# Swaps in a minibinder against a DUF6970 domain-containing protein

The target is a DUF6970 domain-containing protein from Dokdonella sp.

Target sequence: MKPAMTLATLFAAILAGPSACATNRPMQAEWVAQMIARFEAEPVANPPRRILRYRYRDQFVYYVPPSCCDQPSTLYDAKGKVLCAPDGGLTGRGDGRCTDFREKRSNESLVWSDVRKR

Starting binder: DPPAAAQQERRERRLRYRRQMLRLIRRERRSGSMSRSEAQRQLQQFRRLFRRYYRASNDGDPQAADQILEQMELRLQIMKARMRRARRRRRRQ

All structures and effects on binding are computed, and none has been tested by experiment.

## Step 1: R85->E

Binder R85, on helix 3, rests against target A37 and R38. Once R85->E is in the sequence, predicted affinity is lower. The glutamate only grazes target A41, so the shorter side chain probably gives up useful packing. The starting design remains the baseline.

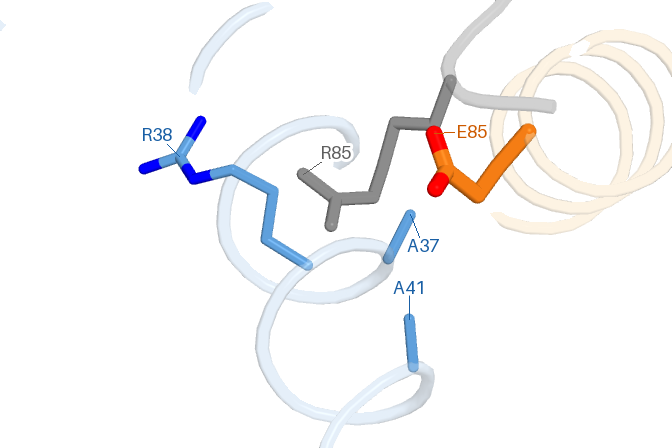
R85->E beside target A37, R38 and A41, with the old side chain gray, the new one orange and target residues blue. Throughout, dashed lines are the polar contacts of just the one model drawn; the text follows the consensus of the predictions, so the two can differ.

## Step 2: Q77->L

Binder Q77, on helix 3, brushes target A29, E30 and A33. As far as binding the target goes, Q77->L is predicted to be beneficial. The pose shifts and leucine settles against A29, whose methyl group likely suits a nonpolar partner. The swap joins the baseline.

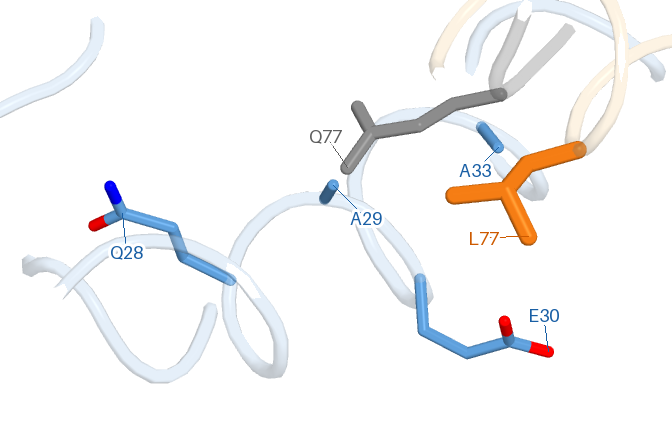
Q77->L beside target A29, E30 and A33.

## Step 3: Q67->N, E70->N, L74->V

On binder helix 3, Q67 has no stable contact, E70 grazes target R53, and L74 lies against target A33, I36 and V111. The three swaps together — computed call: far worse. No reliable pose emerges. Shortening L74 may undo central packing, but its effect is not isolated. The baseline stands.

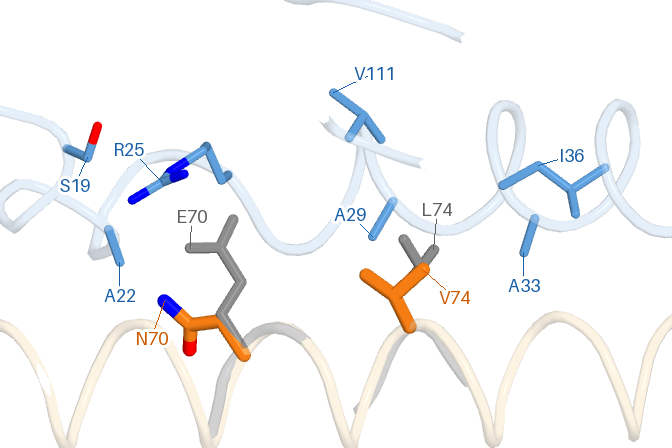
L74->V and E70->N, overlaid on the earlier pose, near target A29, A33, I36 and V111.

## Step 4: I78->R, R84->N

On helix 3, binder I78 contacts target A33 and I36, while R84 forms a salt bridge with target E30. Introduced into the binder, I78->R and R84->N give a predicted affinity that is severely compromised. The binder cannot be placed with confidence, plausibly because a long, charged arginine faces a nonpolar patch. Both swaps are dropped.

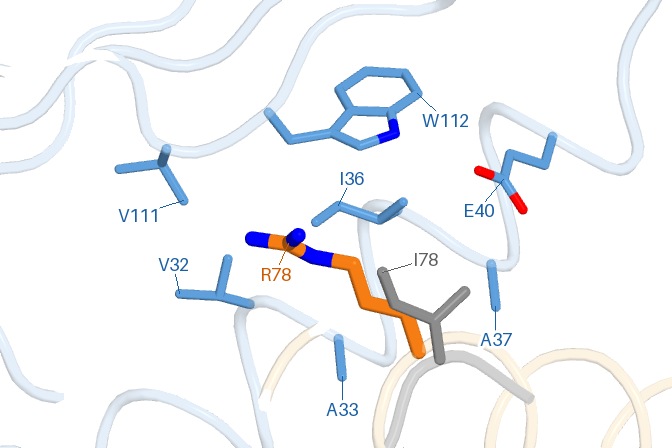
I78->R, overlaid on the earlier pose, near target A33, I36, A37 and E40.

## Step 5: Q63->M, L74->I

Binder Q63, on helix 3, has no regular partner, while L74 meets target A33, I36 and V111. The model suggests that these swaps leave affinity far lower than before. The pose shifts, M63 stays unengaged, and I74 only skims the same residues. Isoleucine branches closer to the backbone than leucine and may fill this site poorly. Neither swap is kept.

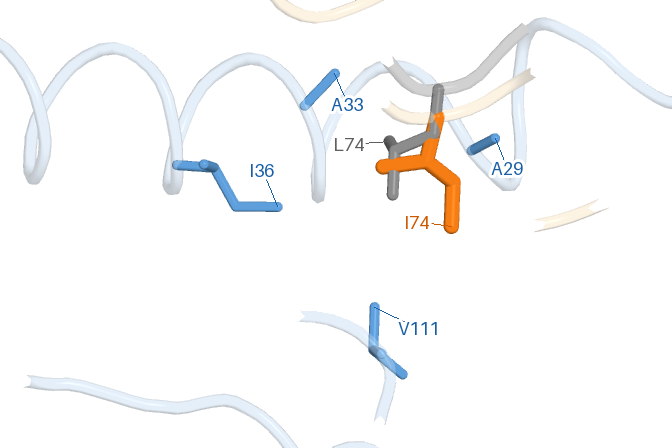
L74->I beside target A29, A33, I36 and V111.

## Step 6: L77->I

Binder L77 sits against target A29. Once L77->I is in the sequence, affinity is expected to be much lower. Isoleucine contacts target E30 and A33 instead, in a shifted pose. Size and hydrophobicity hardly change, so shape is the likely cause. The baseline keeps leucine.

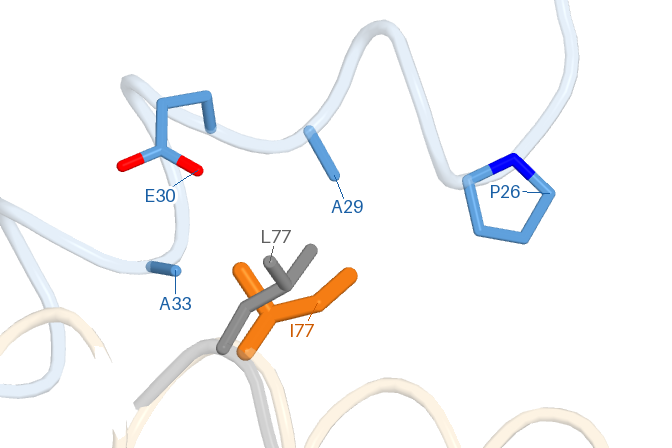
L77->I beside target P26, A29, E30 and A33.

## Step 7: M21->F, I78->V, R84->I

Binder M21, on helix 1, has no lasting target contact. Binder I78 touches target A33 and I36, and R84 pairs with target E30. For predicted binding, the combination is beneficial.

In a shifted pose, V78 contacts target A33, I36 and A37, and binder R82 also reaches A37. Neither F21 nor I84 engages the target steadily, so the E30 salt bridge appears dispensable. The smaller valine may let the helices nest better, though no swap can be credited alone. All three enter the baseline.

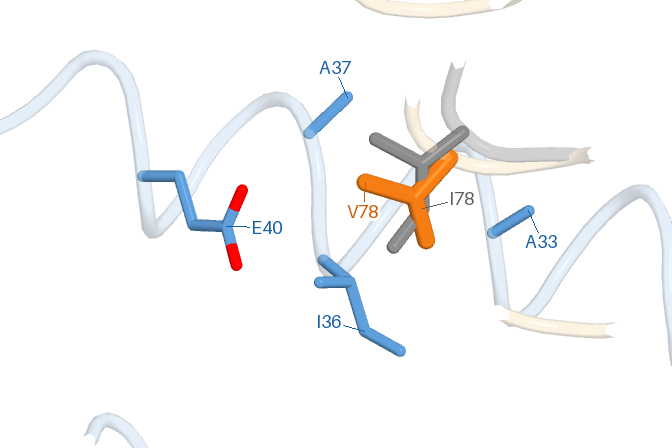
I78->V, with the old binder overlaid on the new pose, near target A33, I36, A37 and E40.

## Step 8: R14->I, R16->E

Binder R14 and R16 lie on helix 1, without persistent target contacts. R14->I with R16->E — predicted call: far worse. The new residues also lack such contacts, yet the binder takes a different pose. The contacts do not explain this result, and the baseline stays.

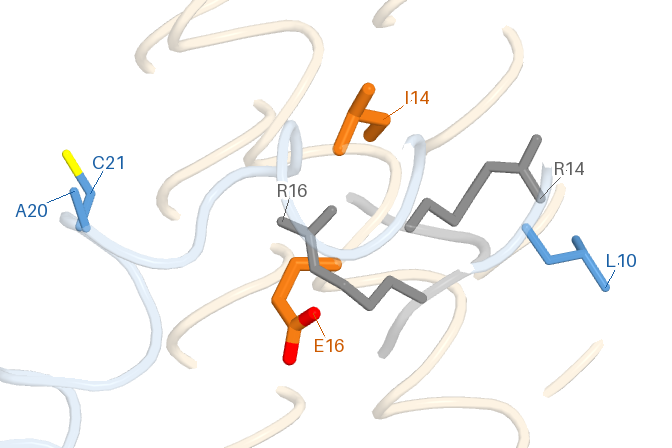
R14->I and R16->E, with target L10, A20 and C21.

## Step 9: E73->Q, L74->I

Binder E73, on helix 3, has no stable partner, and L74 rests on target A33 and I36. Introduced together, the swaps give a modeled affinity that is badly compromised. The pose shifts, with Q73 brushing target R25, P26 and A29, and I74 only skimming A29, A33, I36 and V111. The loose packing echoes step 5 and points to L74->I, although it is paired with another swap both times. Neither is retained.

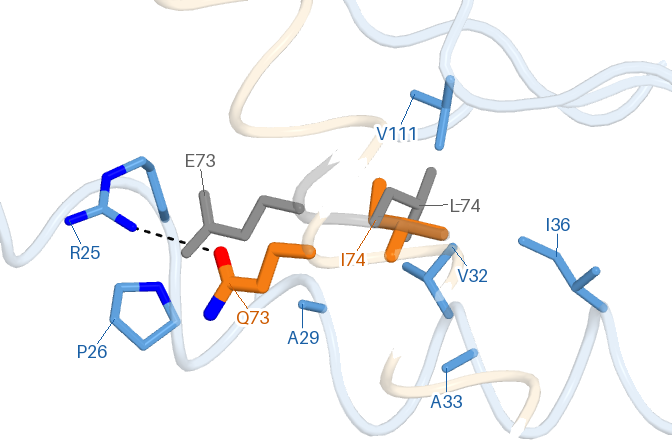
L74->I and E73->Q near target R25, P26, A29, A33, I36 and V111.

## Step 10: E73->K, L77->V, R85->N

Binder E73 is unengaged, L77 contacts target A29, and R85 lies along target A37 and R38. The model suggests that these swaps leave affinity much lower than before. No dependable pose is found. Shortening two packing residues is a plausible cause, though the charge reversal at 73 could contribute. The baseline is unchanged.

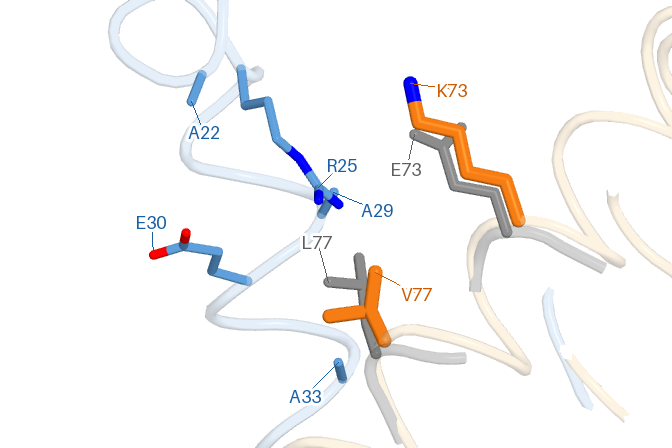
L77->V and E73->K near target R25, A29, E30 and A33.

## Step 11: R47->V, R85->F

Binder R47, on helix 2, makes no consistent contact, while R85 touches target A37 and R38. Once both swaps are in the sequence, computed affinity is lower. V47 stays unengaged, and F85 meets target Q34 and A37. The pose shifts and binder R82 loses a salt bridge with target E40, which the ring's packing may not repay. Both swaps are set aside.

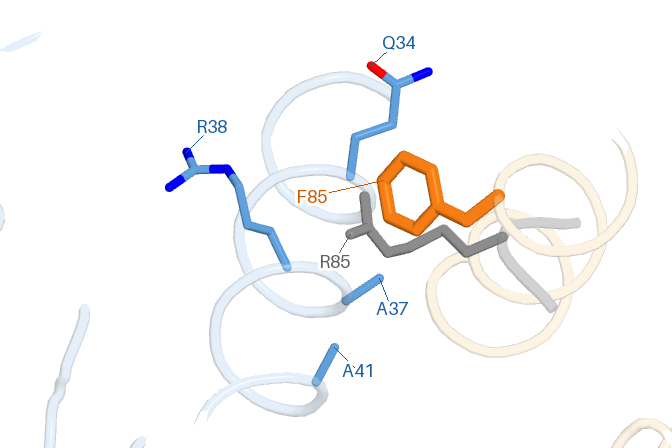
R85->F beside target Q34, A37, R38 and A41.

## Step 12: V78->A

Binder V78 nestles among target A33, I36 and A37. As far as modeled binding goes, V78->A is strongly detrimental. The complex has no trustworthy pose. Alanine is probably too small to fill a site lined partly by other alanines. Valine stays.

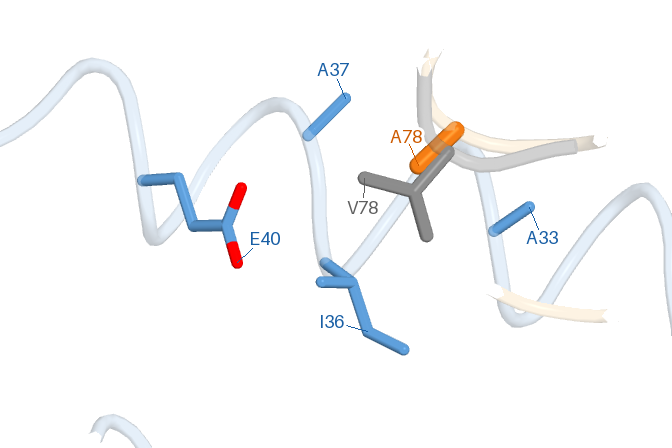
V78->A, overlaid on the earlier pose, near target A33, I36, A37 and E40.

## Step 13: Q67->F, Q71->L

On binder helix 3, Q67 lacks a steady partner and Q71 hydrogen-bonds to the backbone of target L110. Q67->F with Q71->L — computed call: better.

F67 covers the target strand residues R53, S109, L110 and V111, and L71 contacts V111. The pose shifts and binder helix 2 gains contacts: R41 with target R116, Q44 with target V115, and a hydrogen bond from Q42 to target E40. Binder R82 leaves target A37. Burying the strand surface likely outweighs the lost backbone hydrogen bond, though each swap's share is unknown. Both join the baseline.

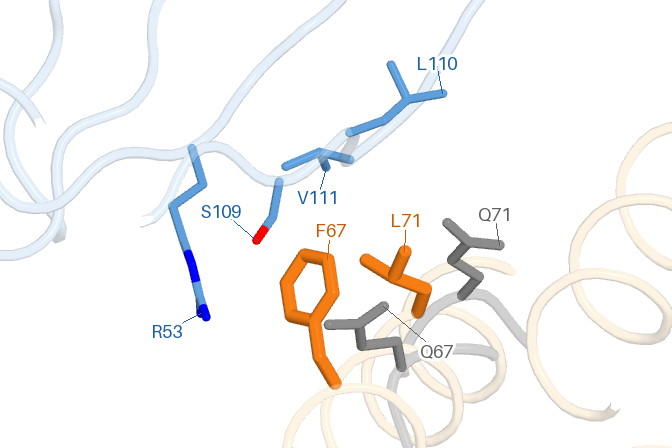
Q67->F and Q71->L beside target R53, S109, L110 and V111.

## Step 14: Q45->E, R85->A

Binder Q45, on helix 2, hydrogen-bonds to the target S113 backbone and rests on V115, while binder R85 touches target R38. Introduced into the binder, these swaps give an expected affinity that is heavily compromised.

E45 only grazes V115, A85 disengages, and binder R41, Q42 and Q44 lose their contacts. Binder E73 gains a salt bridge with target R25, and L77 reaches target E30, apparently too little to compensate. Glutamate lacks glutamine's hydrogen-bond donor, which may release helix 2, and trimming R85 may add to the loss. The baseline holds.

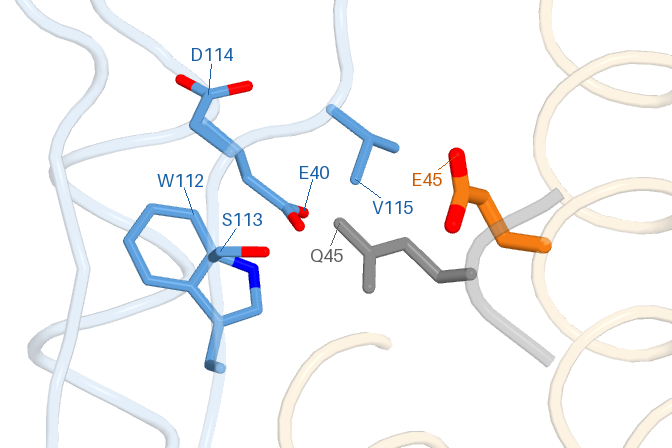
Q45->E near target E40, S113 and V115.

## Step 15: R52->L, L74->K

Binder R52, on helix 2, lies against target L110 and hydrogen-bonds to its backbone. Binder L74 contacts target A29, V32, A33 and I36. The model suggests that the pair leaves affinity far below the baseline's. No convincing pose remains. Leucine's side chain cannot make that hydrogen bond, and lysine brings charge to a nonpolar patch, so either could be responsible. Both are discarded.

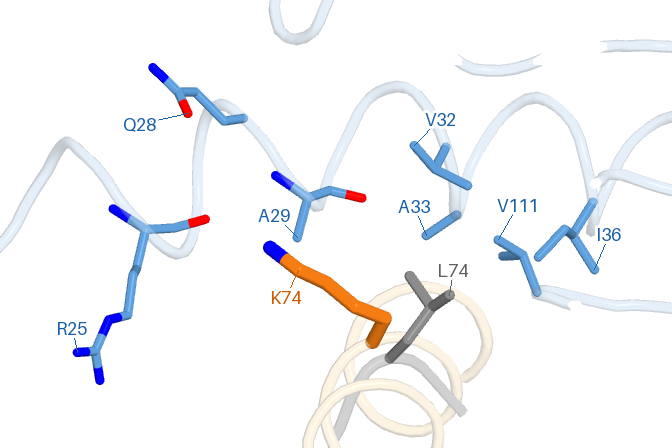
L74->K, overlaid on the earlier pose, near target A29, V32, A33 and I36.

## Step 16: R75->K

Binder R75, on helix 3, forms a salt bridge with target E40. Once R75->K is in the sequence, predicted affinity is far lower. Lysine holds no stable contact, the pose shifts, and binder R41, Q42 and Q44 lose their partners. Since the charge is unchanged, arginine's reach and forked hydrogen-bonding tip probably matter. R75 stays.

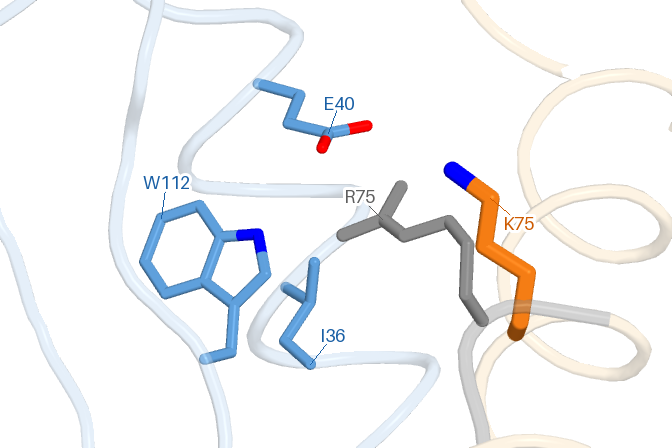
R75->K near target I36, E40 and W112.

## Final design

The best design is the baseline from step 13, carrying M21->F, Q67->F, Q71->L, Q77->L, I78->V and R84->I. It is predicted to bind far better than the start, with a confidently modeled interface.

Final binder: DPPAAAQQERRERRLRYRRQFLRLIRRERRSGSMSRSEAQRQLQQFRRLFRRYYRASNDGDPQAADFILELMELRLLVMKARMIRARRRRRRQ

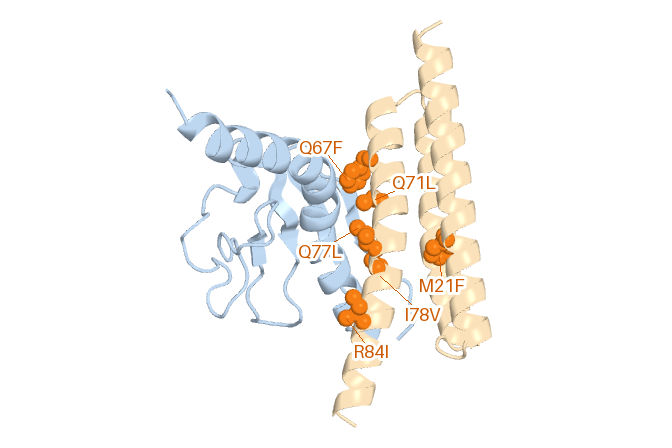
The final complex, with the target pale blue, the binder pale orange and side chains that differ from the start as orange spheres.

## What this target wants from a binder

The predictions favor closely fitted nonpolar side chains on binder helix 3, facing the target helix from A29 to A37: leucine at 74 and 77, and a medium branched residue such as valine at 78. F67 and L71, favored as a pair, extend that packing onto the target strands around V111.

Polar contacts surround this core. Binder R75 and R82 pair with target E40, binder E70 pairs with target R53, and binder R85 leans on target R38. On binder helix 2, Q42 hydrogen-bonds to target E40, Q45 and R48 to S113, and R52 to L110, while R41 and Q44 cover the target loop at R116 and V115.

Single swaps argue against lysine at 75, isoleucine at 77, alanine at 78 and glutamate at 85. Combined swaps warn, less directly, against replacing L74, charging position 78, removing the hydrogen-bond donors at 45 and 52, or assuming that noncontacting residues such as binder R14 and R16 are free to change. In these models, matching charge or hydrophobicity is not enough without the appropriate length and branching.